# Tuning a minibinder against segregation and condensation protein B

Target, segregation and condensation protein B from Cardiobacteriaceae (possibly a single domain): MNTLTNRIEALLFTRNSGLSVNDIAQALNADKTAVVAALNELMKRYESSAISVVEIASGWRLQVRPDYFSDICALNHMQPVTYSRAFWETLAYIVYHQPVTRAEIDRVRGVTTNTRIYQQLFDLGWIVVAGQKEVVGRPDLLATTRAFLDDFGVQTLAELPPLSAIEQFIVAGDDNEQKK

Starting design, a 73-residue minibinder: MSSSAKERFKSLLRRLRERLRSGSISSRREAGKEFLFVLFFRLFSFFLDDDDDDELDELILEYFNEFARRIRR

Predicted starting complex, target first:
Amino acid sequence: MNTLTNRIEALLFTRNSGLSVNDIAQALNADKTAVVAALNELMKRYESSAISVVEIASGWRLQVRPDYFSDICALNHMQPVTYSRAFWETLAYIVYHQPVTRAEIDRVRGVTTNTRIYQQLFDLGWIVVAGQKEVVGRPDLLATTRAFLDDFGVQTLAELPPLSAIEQFIVAGDDNEQKK
Amino acid sequence: MSSSAKERFKSLLRRLRERLRSGSISSRREAGKEFLFVLFFRLFSFFLDDDDDDELDELILEYFNEFARRIRR
């Protein structure tokens, strides 16, 4: 069976990142309207499966339904992936202050960040060198990537919570007591 | 940050981590938004030069690593 729907399924299965309708249409030399119809057919095919067809920041992807996350988590806990506190702090600063230099991160953290942390972030594909800052030394400017958005399940950086969301969380607990 | 706000955030983290573990998350997009909220909270608390709270720091780290285990799928 060499249907357009099956050709799209094969492409999605082989990739970690999503594929846009444009990417699929170009890769398969197919009409975009036909690609959309085939994606809808594929979504129906997977309605009762552990796998779903979803659209993420980079496009369409196959992924495991949330119903099975506990099974995946149990397997991953047998050989857990762990990252340090410094890793997460470094990522957080890049996400919210990009483009940013390593020196700027070190200044905020108050310590020199181990090069291994940046290597981990680059290896995951979550950060990239987005340019150089116009100061002495011309240090690299770091920014997040589309792969970061894909892995975190968000469409754009605009989905990042504003500072006011944190402030409202702190206040909302008190207001709920007053109003209810 | 007040002691009451810290305790409410710890409670939130415990709930979020349990939802990740049990698979009761409705979508990856919603899980990602929750993660980004926690990530921003960590940055916000870091910038405010709050006193270290070892339990809070550990809960945040456990949540981040639990999330990382799940997003690799």

The site is largely helical. The binder's second helix lies against target W88, A92, Y96 and the stretch from F152 to F169. Its first helix meets target F169 and I170, and its third reaches F69, C73, Y83 and W88. All structures and binding effects here are computed, and only experiments could confirm them. Mutated positions always belong to the binder, and each round builds on the running best.

Round 1. The mutations are I25→Y/R29→K/F35→Q/R70→N. I25 grazes target P66, R29 forms a salt bridge with E159, F35 rests on W88 and F152, and R70 lies against F69 and C73, hydrogen-bonding to the F69 backbone. This set is predicted to hurt binding and is dropped. The variant has no reliable placement on the target. Exchanging the buried-type aromatic F35 for a polar amide is a plausible cost, but no single mutation can be blamed.

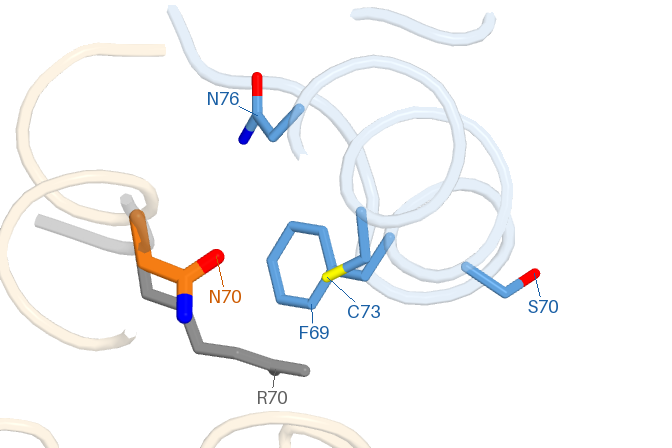
R70→N near target F69, S70, C73 and N76, with the old side chain gray, the new one orange and target residues blue. Only one of the repeated predictions is pictured each time, with dashes for its possible hydrogen bonds; some don't hold up in repeat predictions, and the text doesn't count them.

Round 2. Next comes L12→I/F44→G/L61→E/N65→D. L12 contacts target F169, F44 contacts L163 and I166, and L61 skims Y83 through R85 and W88. N65 touches T82 and hydrogen-bonds to W88 and the Y83 backbone. Predicted affinity decreases, so the starting design stays. Again the pose is uncertain. Glycine removes a hydrophobic side chain and tends to destabilize helices, and the new acids lose nonpolar or donor groups, so several causes are possible.

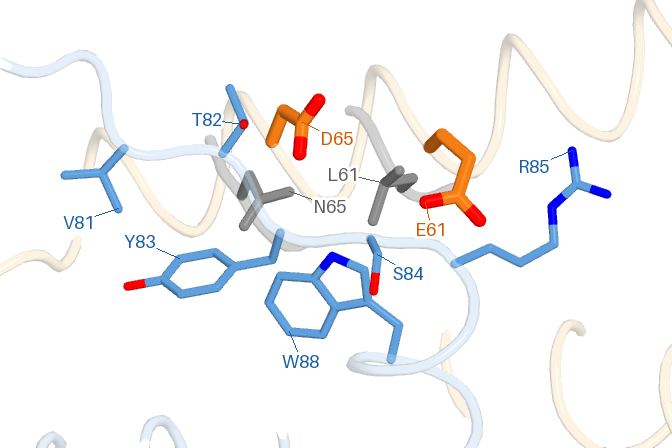
N65→D and L61→E beside target V81 through R85 and W88.

Round 3. R69→F replaces a residue whose contact is a backbone hydrogen bond with target N76. Affinity is expected to stay level with the running best, which is retained. The new ring leans on N76. Since the original bond uses the backbone, the arginine side chain probably contributes little.

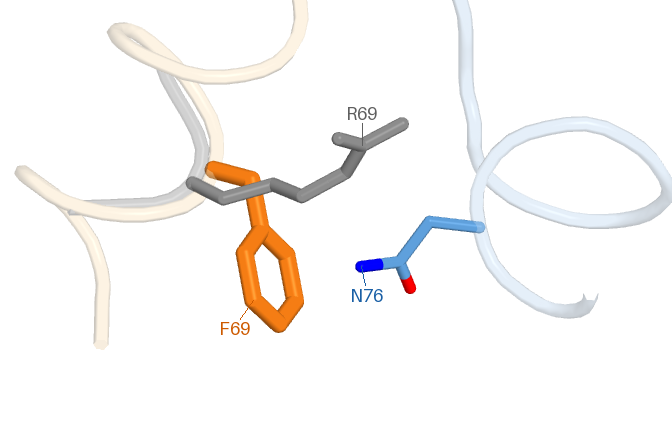
R69→F at target N76, with the old binder overlaid on the new pose.

Round 4. Here the mutations are R28→Y/F35→M/L36→Y/F67→Y. R28 touches target G153 and sits near the like-charged R61. F35 contacts W88 and F152, and F67 also contacts F152. L36 touches V154 and L160, with a backbone hydrogen bond to Y96. The combination is unfavorable for predicted binding and is set aside. Y28 meets target Q63 and P66, M35 keeps its partners, Y36 adds F148 and F152, and Y67 bonds to the F152 backbone. However, binder F37 loses A165 and I166, and F44 loses L163. Those losses may outweigh the gains, though their source is unresolved.

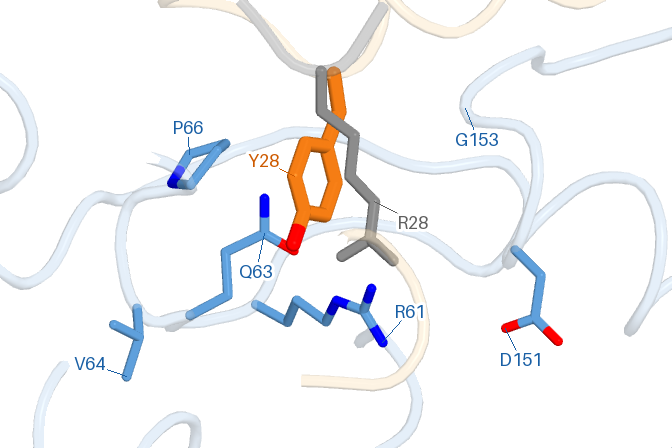
R28→Y among target R61, Q63, V64, P66, D151 and G153.

Round 5. N65→D is now made alone, at the residue that touches target T82 and hydrogen-bonds to Y83 and W88. It is computed to hurt binding and is not kept. No dependable pose emerges. Aspartate has nearly the shape of asparagine but cannot donate a hydrogen bond, and its charge is costly to shield from water. Either could explain this result and contribute to that of round 2.

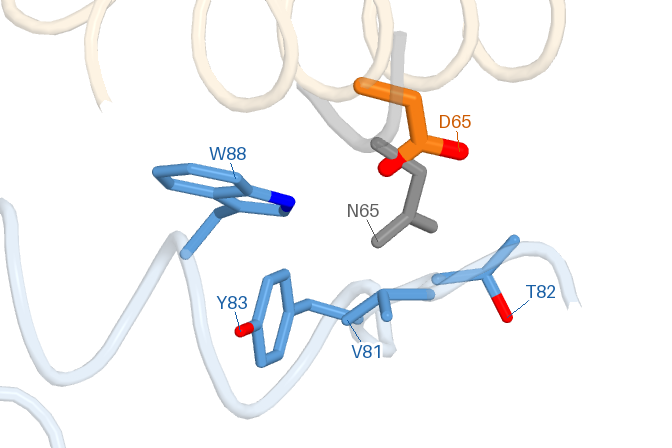
N65→D beside target V81, T82, Y83 and W88.

Round 6. R29→F changes the salt-bridge partner of target E159. The variant's modelled affinity decreases, and the running best is unchanged. Its position on the target cannot be settled. Phenylalanine offers E159 neither a charge nor a hydrogen-bond donor, which may be the reason.

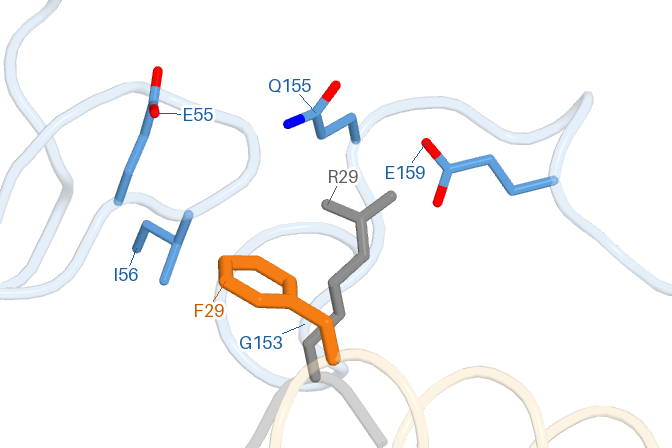
R29→F near target E55, I56, G153, Q155 and E159.

Round 7. L39→Y alters a leucine seated against target A92. Affinity is predicted to sink below the running best, and leucine stays. There is no trustworthy pose to inspect, but the space over A92 is probably too tight for a ring and its hydroxyl.

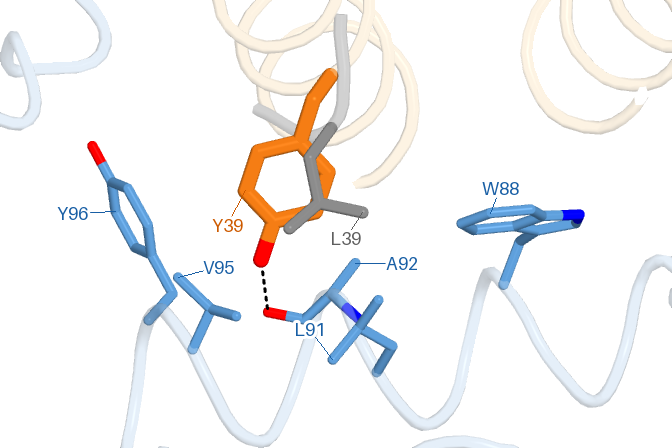
L39→Y among target W88, L91, A92, V95 and Y96.

Round 8. R69→P returns to the residue whose backbone bonds with target N76. It is neutral for predicted binding and is not adopted. Proline rests against N76. Elsewhere, small gains such as binder L39 on target L91 accompany small losses such as binder F67 on target F152. Tolerance of both proline and phenylalanine suggests that this side chain matters little.

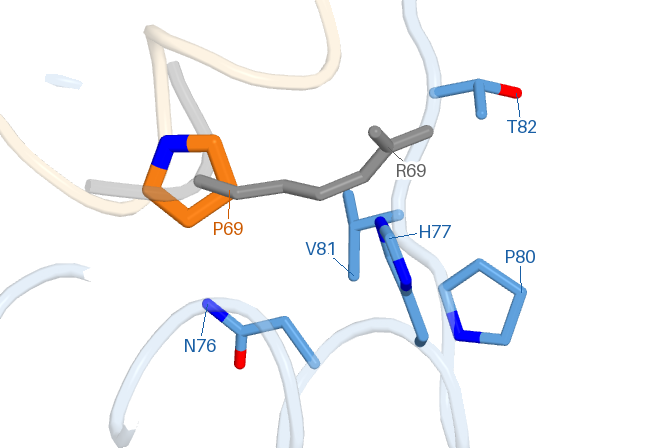
R69→P beside target N76, H77, P80, V81 and T82.

Round 9. R28→F replaces the arginine that touches target G153 and lies near R61. The mutation is computed to help binding, and this variant becomes the running best. The ring settles against target Q63, D151, F152 and G153. The gain likely combines broader packing with relief of repulsion between positive charges. Tyrosine also removes that charge in round 4, but the accompanying mutations obscure its effect.

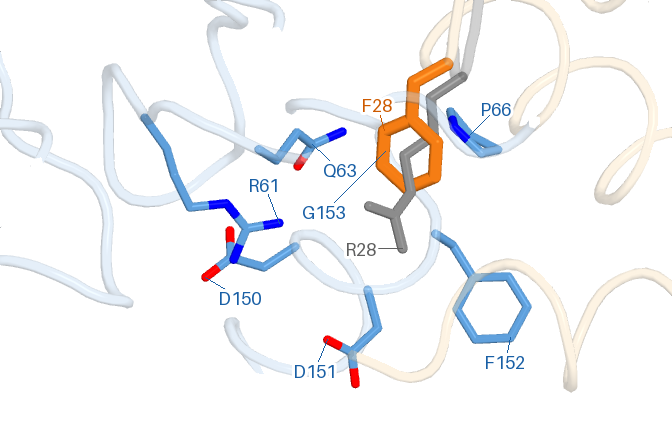
R28→F among target R61, Q63, P66 and D150 through G153.

Round 10. I71→H changes a loop residue resting on target W126 and D151. Predicted affinity decreases, so I71 is kept. Histidine touches P66 instead, and binder R73 loses a salt bridge with target D151. The more polar ring seems a poor substitute for an aliphatic side chain against tryptophan.

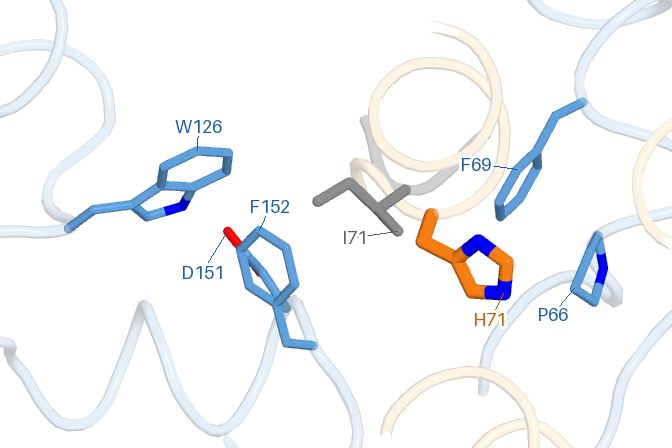
I71→H near target P66, F69, W126, D151 and F152.

Round 11. L36→F enlarges the residue that touches target V154 and L160 and bonds to Y96 through its backbone. Affinity is predicted to rise far above the running best, and F36 is carried forward with F28. The ring keeps V154 and L160 and adds F148, F152 and P161. It apparently fills a hydrophobic pocket that leucine only partly occupies. Tyrosine reaches much the same pocket in round 4, where its hydroxyl or the other mutations may cancel the benefit.

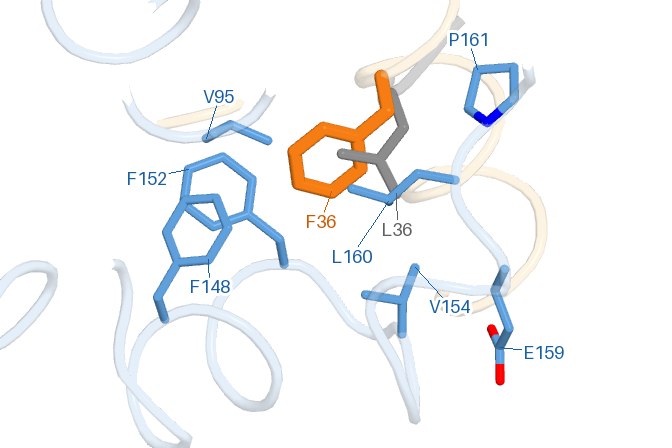
L36→F among target V95, F148, F152, V154, E159, L160 and P161.

Round 12. The mutations are F40→L/F46→M/D57→N/R70→F. F40 contacts target Y96, P161 and I166, and R70 contacts F69 and C73. F46 only brushes V108, as D57 does R85. The set is favorable for predicted binding, and all four mutations enter the running best. L40 trades P161 for P162, M46 reaches E89 and R109, N57 remains marginal, and F70 keeps its partners. Flexible methionine may fit better, and phenylalanine may better suit the nonpolar F69 and C73, but the credit cannot be divided.

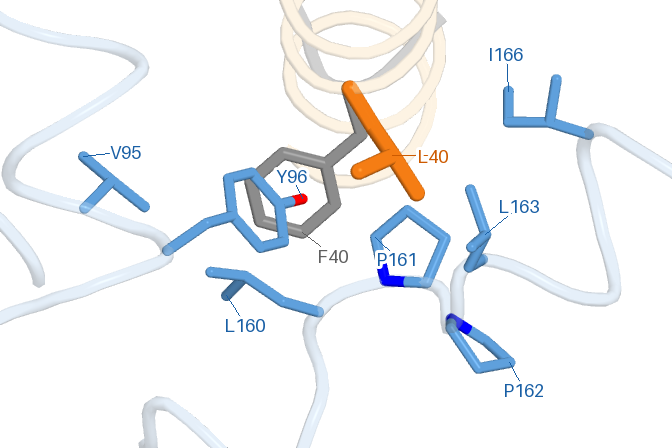
F40→L among target V95, Y96, L160 through L163 and I166.

Round 13. Next is I25→F/R29→Y/L61→M/F70→L. I25 now touches target F69, R29 pairs with E159, L61 skims the surface around R85, and F70 covers F69 and C73. In the model these mutations neither help nor hurt binding, and they are left out. F25 shifts to P66, Y29 lies on V154 and E159, M61 meets R85, and L70 adds I72. The salt bridge is evidently dispensable in this setting. New packing may compensate, or tyrosine's hydroxyl may suit the polar surroundings better than the bare ring of round 6.

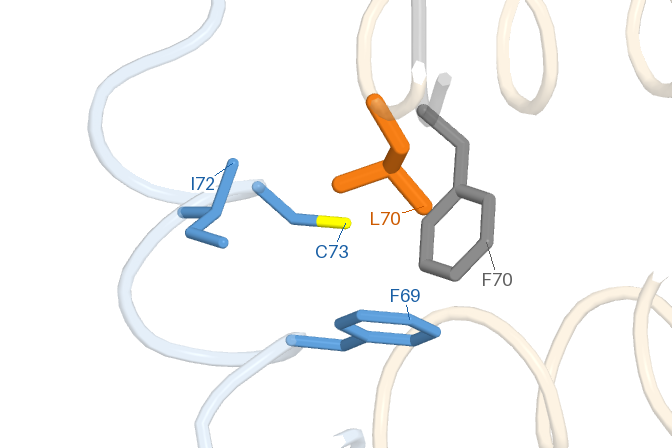
F70→L beside target F69, I72 and C73.

Round 14. R42→L replaces an arginine that lies along target E89 and forms a salt bridge with it. Computed affinity is maintained, and the running best keeps R42. Leucine contacts W88 and E89, while binder L40 gains packing and N65 loses its bond to target W88. Added nonpolar contact probably offsets the lost polar interactions.

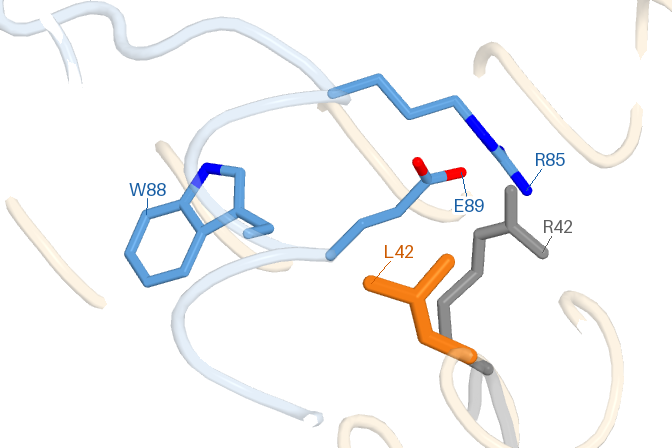
R42→L beside target R85, W88 and E89.

Round 15. F36→I changes the ring now surrounded by target V95, F148, F152, V154, L160 and P161. Affinity is expected to fall below the running best, so F36 remains. Isoleucine touches only Y96, L160 and P161, and binder F28 loses target F152. The shorter, branched side chain likely leaves the pocket underfilled, in agreement with round 11.

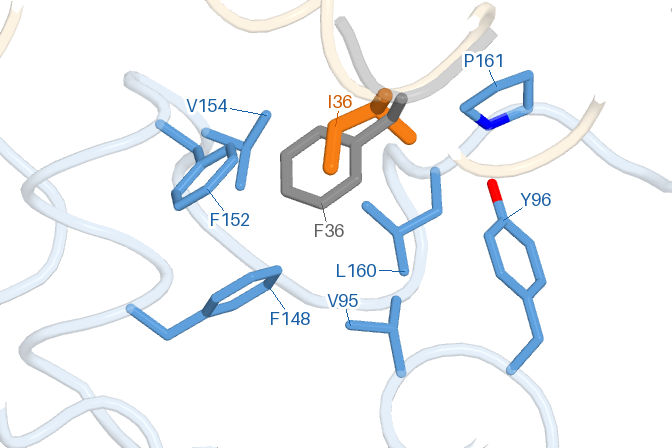
F36→I among target V95, Y96, F148, F152, V154, L160 and P161.

The best design overall comes from round 12 and carries R28→F/L36→F/F40→L/F46→M/D57→N/R70→F. Its modelled interface is confident, and its predicted binding is far better than at the start.

Final design: MSSSAKERFKSLLRRLRERLRSGSISSFREAGKEFFFVLLFRLFSMFLDDDDDDELNELILEYFNEFARFIRR

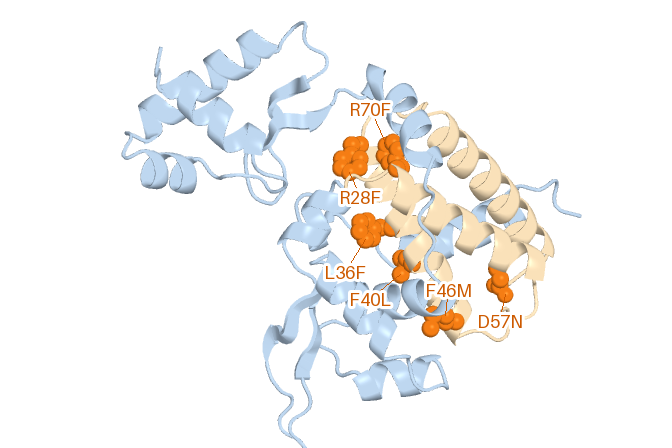
The final complex, with the target pale blue, the binder pale orange and side chains that differ from the start as orange spheres.

For this target, the predictions favor a hydrophobic second helix with closely matched side chains. The clearest preference is phenylalanine at binder position 36, in the pocket around target F148, F152 and L160, where leucine and isoleucine do less well. Phenylalanine is also preferred over arginine at 28, near target R61. Position 39 favors leucine over tyrosine against target A92. Binder F35, F37, L40, L43 and F44 complete this nonpolar face, although their individual contributions are not isolated.

Around that core, the predictions favor a neutral amide at binder 65 for target Y83 and W88, and isoleucine at 71 against target W126. Arginine is the safest choice at 29, opposite target E159. Position 69 is permissive, 42 accepts leucine, and 70 accommodates nonpolar residues in the combinations tried. The substitutions they warn against are isoleucine at 36, tyrosine at 39, aspartate at 65, histidine at 71 and phenylalanine at 29.